# Nanobody substitutions at the surface of ribonuclease VapC

The nanobody covered a mixed surface on ribonuclease VapC from Acidobacteriota, where loops near the N-terminus and the middle of the chain meet the ends of helices. This patch offered acidic side chains, hydrophobic ones and exposed backbone.

Target sequence: MNNNDVFLIDTSAWILVLRRDAPEKVKALVDQLLARDLAATTDVIFLELLAGSKTEKEFEELKQDLEAVLHFPIIQEFWIKAARLYFALRRKGITVPTIDVLIATIAIENGAGVVHADQHFDMLSQHTELKTRNLLQVV

Starting nanobody: QVQLQESGGGLVQPGGSLRLSCAASGSISDILGNGWYRQAPGKQRELVAAIDDYGRTKYADSVKGRFTISRDNAKNTVYLQMNSLKPEDTAVYYCTAIPAGVARLYWGQGTQVTVSS

All structures and changes in binding described here were computed, not measured. Each step altered the best design so far, called the reference, and was compared with it. Numbering runs sequentially along each chain, without an antibody scheme.

## Step 1: Leu32→Arg

The binder's Leu32, in CDR1, rested against target Phe72. Replacing it with arginine had a positive predicted effect, and the variant became the reference. Arg32 kept that contact and added a hydrogen bond to target Asn110, while binder Arg56 bonded to the backbone of target Val69. Arginine probably suited the site by combining a greasy stem with a polar tip.

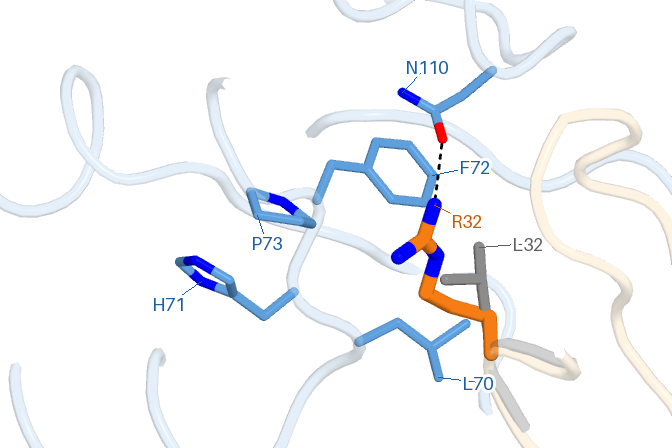
Leu32→Arg near target Phe72 and Asn110, with the old side chain gray, the new one orange and target residues blue. Here and below, any dashes link polar atoms that lie close in one sampled model; the description keeps to bonds found in a majority of the models.

## Step 2: Arg32→Leu + Leu105→Gln

Leucine returned in place of Arg32, which touched target Phe72 and Asn110. Glutamine replaced CDR3's Leu105, which lay against target Asn4 and Leu38 and shared a backbone hydrogen bond with Asn4.

The pair scored below the reference and was dropped. Gln105 kept the backbone bond and the Leu38 contact and bonded to target Arg36's backbone, but both bonds gained in step 1 disappeared. The reversion alone might explain the decline.

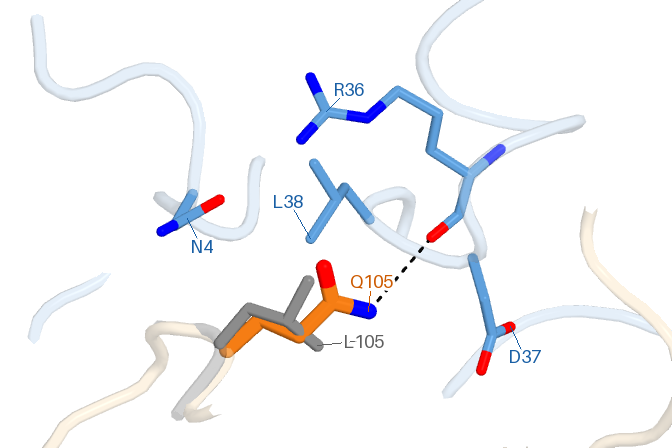
Leu105→Gln beside target Asn4, Arg36 and Leu38.

## Step 3: Gly101→Tyr

Tyrosine replaced the binder's Gly101, a CDR3 residue that only grazed target Glu109, Asn110 and Gly111. The predicted effect was strongly negative, so the reference stood. No reliable binding geometry emerged, leaving no contacts to explain why. Perhaps this version of the loop needed glycine's flexibility.

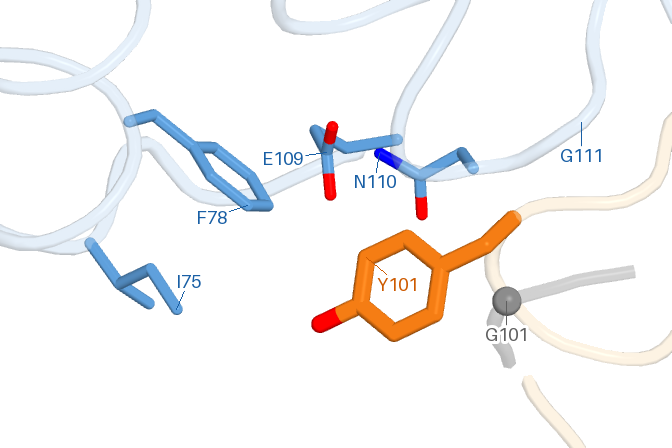
Gly101→Tyr laid onto the reference pose, near target Phe78, Glu109 and Asn110.

## Step 4: Gly33→Arg

In CDR1, Gly33 made only glancing contact with target Leu70. Arginine there was predicted to stabilize the complex and was carried forward.

Arg33 formed a salt bridge with target Asp37, hydrogen-bonded to the Ala68 backbone and lay along Val69 and Leu70. Binder Arg32 shifted from target Phe72 to Leu70, and binder Leu47 met target Asp37, although binder Arg56 lost its backbone bonds. Filling space while pairing with an acid likely outweighed those losses.

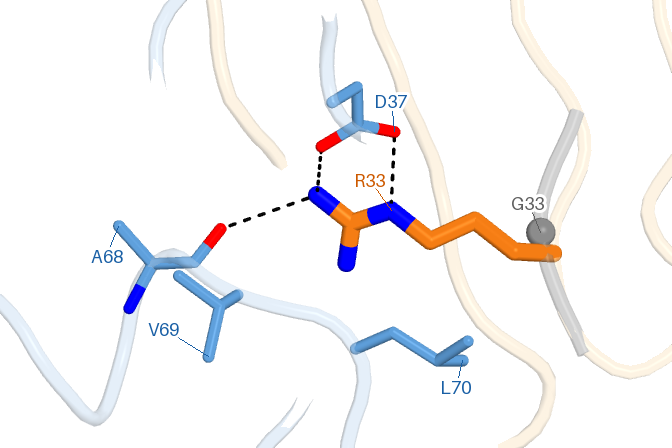
Gly33→Arg among target Asp37, Ala68, Val69 and Leu70.

## Step 5: Asp52→Ser + Val102→Asn

Serine replaced CDR2's Asp52, which had no lasting target contact, and asparagine replaced CDR3's Val102, which brushed target Asn110. The variant scored above the reference and took its place.

Ser52 only skimmed target Leu70, whereas Asn102 made a backbone-to-backbone hydrogen bond with target Asn110; binder Arg32 lost its own bond to that residue. A better-seated loop or less negative charge near an acidic surface could have helped, but neither substitution was tested alone.

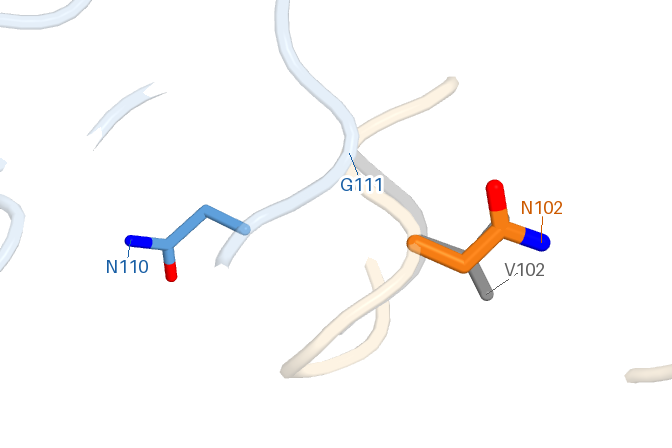
Val102→Asn beside target Asn110 and Gly111.

## Step 6: Gly101→Tyr

Tyrosine again replaced binder Gly101, still at the fringe of target Glu109, Asn110 and Gly111. The predicted effect was roughly neutral, and the reference was retained. Tyr101 hardly engaged those residues, though binder Arg32 regained its bond to target Asn110. The contrast with step 3 suggested that the intervening changes had made tyrosine tolerable.

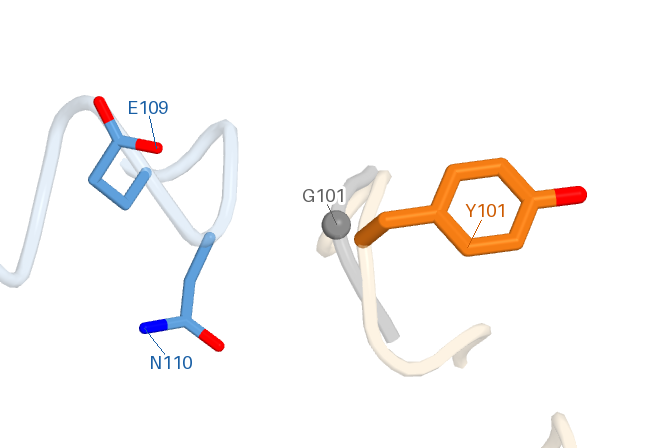
Gly101→Tyr near target Glu109 and Asn110.

## Step 7: Arg32→Leu + Arg33→Gly + Gly101→Tyr + Asn102→Val

Tyrosine at the lightly engaged Gly101 came with three reversions. Binder Arg32 had touched target Pro73, Arg33 had held target Asp37, Ala68 and Leu70, and Asn102 had bonded to target Asn110.

This design was predicted to bind far more weakly and was discarded. It could not be placed dependably on the target, plausibly because the supports added in earlier steps were removed together.

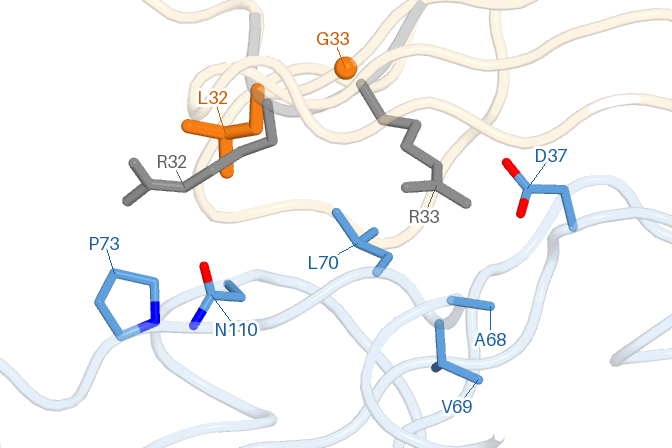
Arg32→Leu + Arg33→Gly laid onto the reference pose, near target Asp37, Leu70 and Pro73.

## Step 8: Arg56→Lys + Gly101→Thr + Ala103→Asn + Leu105→His

Binder Arg56 formed a salt bridge with target Glu67, and Gly101 remained peripheral. Ala103 nestled against target Val6 and Ala112, with backbone bonds to Val6 and Asn110, while Leu105 held target Asn4 and Leu38.

Changing all four was predicted to destabilize the complex greatly, and none was kept. The binding mode became uncertain. Polar groups at the hydrophobic contacts of positions 103 and 105 were plausible, unproven causes.

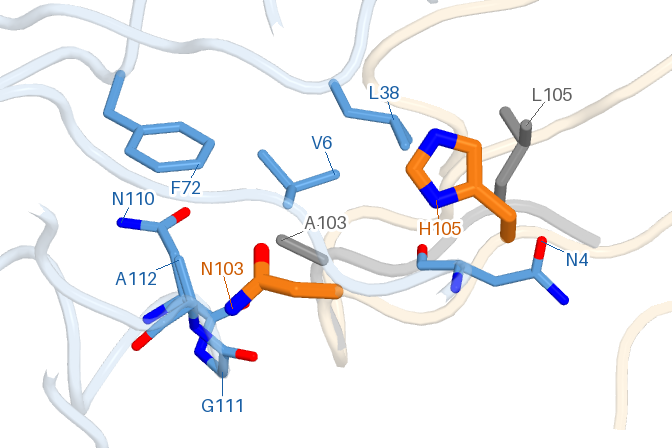
Ala103→Asn + Leu105→His laid onto the reference pose, near target Asn4, Val6, Leu38 and Ala112.

## Step 9: Ala103→Lys + Arg104→Val

Lysine replaced the binder's Ala103, set against target Val6 and Ala112, and valine replaced Arg104, the salt-bridge partner of target Asp5. The pair scored far below the reference, which stayed. No trustworthy complex was predicted. Lysine may have been too long for alanine's niche, though the loss of arginine could also have contributed.

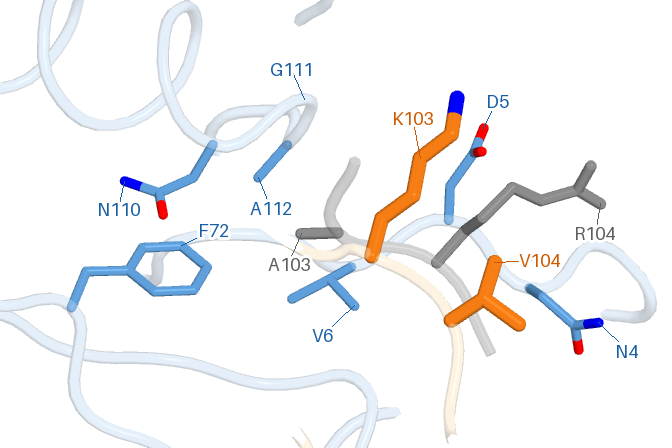
Ala103→Lys + Arg104→Val near target Asp5, Val6 and Ala112.

## Step 10: Tyr54→His + Ile98→Ala

Histidine replaced CDR2's Tyr54, which leaned on target His71, and alanine replaced CDR3's Ile98, which spanned target Val6 and Leu70. The predicted effect was sharply negative, and both were rejected. The nanobody's placement was unresolved. Shortening Ile98 might have left a hydrophobic gap, but its share could not be separated from that of His54.

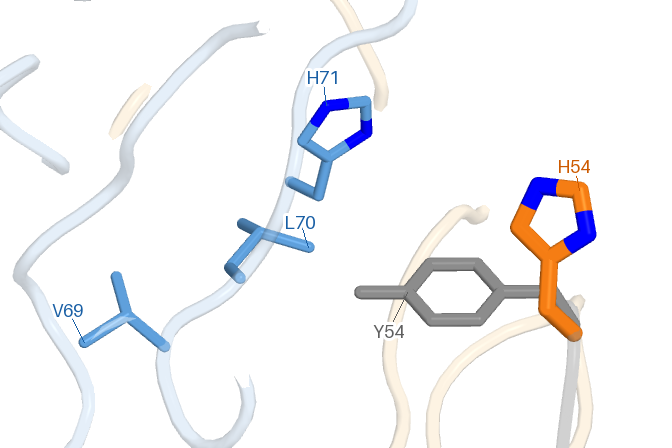
Tyr54→His laid onto the reference pose, beside target Leu70 and His71.

## Step 11: Tyr54→Asn + Arg56→Ile + Gly101→Tyr + Arg104→Lys

On the target, the binder's Tyr54 touched His71, its Arg56 paired with Glu67, its Arg104 paired with Asp5, and its Gly101 hovered near Asn110. With all four replaced, the nanobody was predicted to bind more tightly and became the reference.

Asn54 had no persistent contact, and Ile56 and Lys104 had only faint ones, so neither salt bridge survived. Tyr101, however, now settled against target Phe78 and Asn110, and binder Arg32 bonded to Asn110 again. Aromatic packing may have offset the losses, but step 6 indicated that tyrosine needed the accompanying changes.

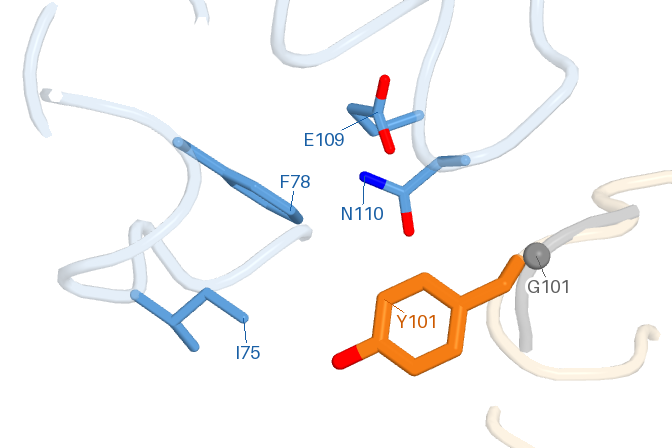
Gly101→Tyr beside target Phe78 and Asn110.

## Step 12: Arg32→Tyr + Ile56→Ala + Asn102→Gly + Leu105→Pro

Binder Arg32 contacted target Leu70, Pro73 and Asn110, while Ile56 skirted target Glu67 and Ala68. The backbones of Asn102 and Leu105 bonded to target Asn110 and Asn4, respectively.

The four substitutions scored far below the reference and were abandoned, with no well-defined complex to inspect. Proline lacks a backbone NH and glycine loosens a loop, so either might have upset CDR3's hydrogen bonding.

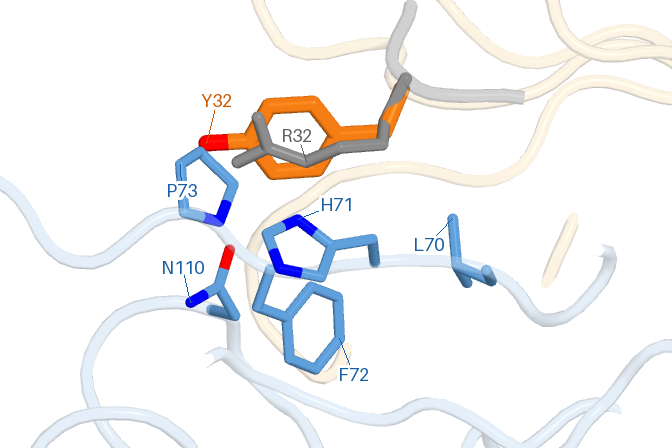
Arg32→Tyr laid onto the reference pose, near target Leu70, Pro73 and Asn110.

## Step 13: Tyr101→Phe

Phenylalanine removed just the hydroxyl from binder Tyr101, which lay against target Phe78 and Asn110. This was predicted to destabilize the complex greatly, so tyrosine stayed.

Phe101 lost Phe78 and scarcely reached Asn110. Binder Asn102 also lost its backbone bond, and Arg32 left target Pro73. The hydroxyl may have helped position the loop, although no hydrogen bond from it was identified.

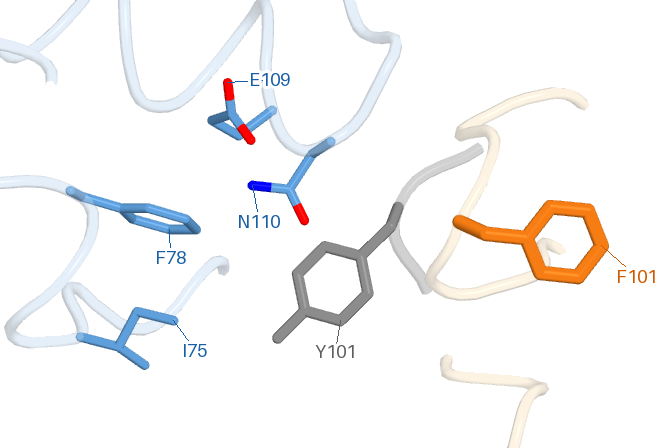
Tyr101→Phe near target Phe78 and Asn110.

## Step 14: Leu105→Phe

Phenylalanine replaced binder Leu105, which fitted against target Asn4 and Leu38 and bonded to the Asn4 backbone. The variant was predicted to bind much more weakly and was set aside.

Phe105 touched target Val6 and Leu38 but lost Asn4. Despite some new packing elsewhere, binder Ile98 left target Val6, and the backbone bonds from binder Asn102 to target Asn110 and from binder Ala103 to target Val6 disappeared. The larger ring probably pushed CDR3 out of alignment.

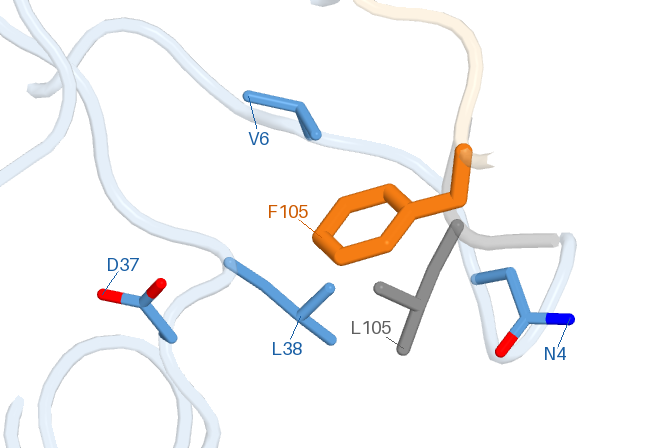
Leu105→Phe among target Asn4, Val6 and Leu38.

## Step 15: Arg33→Asp + Ala50→Ser + Lys58→Arg + Ala103→Pro

Binder Arg33 and Lys58 both formed salt bridges with target Asp37, which binder Ala50 just grazed. Ala103 sat among target Val6, Phe72 and Ala112, held by its backbone bonds.

The combined predicted effect was heavily negative, leaving the reference unchanged and yielding no credible arrangement. Asp33 would be expected to repel target Asp37, and Pro103 could not donate a backbone hydrogen bond. Either might have sufficed.

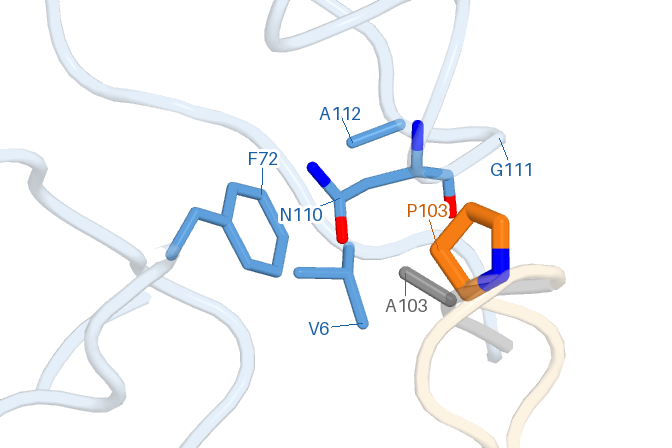
Ala103→Pro laid onto the reference pose, near target Val6, Phe72 and Asn110.

## Step 16: Lys58→Thr + Ile98→Thr + Ala103→Gln + Lys104→Arg

Binder Lys58 held target Asp37 and the Leu34 backbone, and Ile98 covered target Val6 and Leu70. Ala103 occupied its niche by target Ala112, while Lys104 lightly met target residues 4–6.

This combination scored far below the reference and was not adopted. Its docking was too uncertain to read. Likely costs included a lost salt bridge, weaker hydrophobic packing and crowding at position 103.

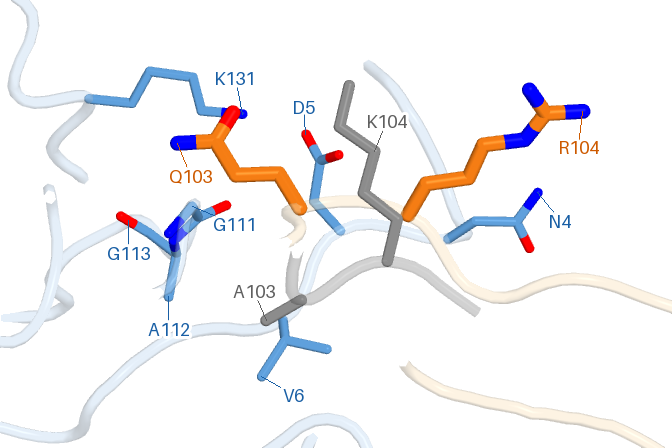
Ala103→Gln + Lys104→Arg laid onto the reference pose, near target Asp5, Val6 and Ala112.

## Step 17: Tyr101→Leu

Leucine replaced binder Tyr101, the ring adjoining target Phe78 and Asn110. Predicted binding was far weaker, and the reference held. Leu101 only brushed target Glu109 and Asn110, and binder Arg32 again left target Pro73. Together with step 13, this suggested that hydrophobicity could not replace tyrosine's reach and polar tip.

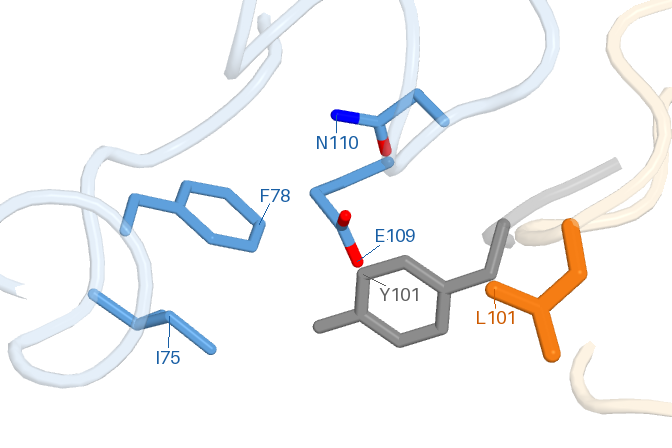
Tyr101→Leu near target Phe78, Glu109 and Asn110.

## The final design and what VapC favors

The best design came from step 11: QVQLQESGGGLVQPGGSLRLSCAASGSISDIRRNGWYRQAPGKQRELVAAISDNGITKYADSVKGRFTISRDNAKNTVYLQMNSLKPEDTAVYYCTAIPAYNAKLYWGQGTQVTVSS

It carried Leu32→Arg + Gly33→Arg + Asp52→Ser + Tyr54→Asn + Arg56→Ile + Gly101→Tyr + Val102→Asn + Arg104→Lys. It scored far above the start, with a confidently predicted interface.

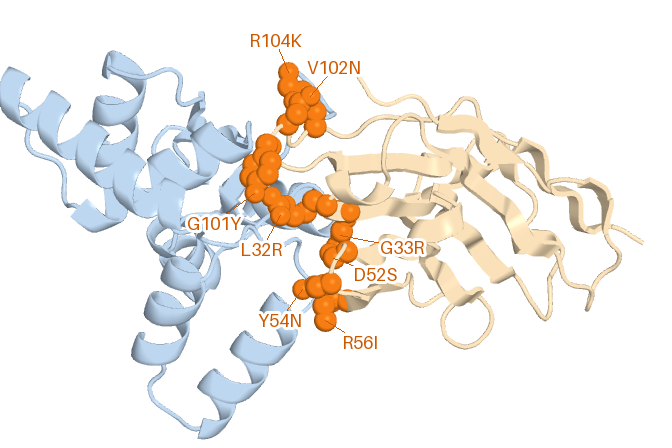
The final complex, with the target pale blue, the binder pale orange and side chains that differ from the start as orange spheres.

The predictions favored long, basic side chains in CDR1: Arg32 reaching target Asn110, and Arg33 joining binder Lys58 at target Asp37. Both arginines also covered target Leu70, as did the hydrophobic Ile98. Framework residues Tyr37, Leu47 and Trp107 added contacts with target Arg36, Asp37 and Asn4, respectively.

In CDR3, they favored backbone pairing from Asn102, Ala103 and Leu105 to the target's Asn110, Val6 and Asn4. Small alanine at 103 and leucine at 105 appeared to fit that arrangement. Tyrosine at 101 beat phenylalanine and leucine, but it engaged target Phe78 only in a suitable background. The salt bridges to target Asp5 and Glu67 were dispensable in that same background.

The predictions argued against phenylalanine at 105. More tentatively, since these came only in combinations, they disfavored larger residues at 103, proline at 103 or 105, a smaller residue at 98, and an acid facing target Asp37.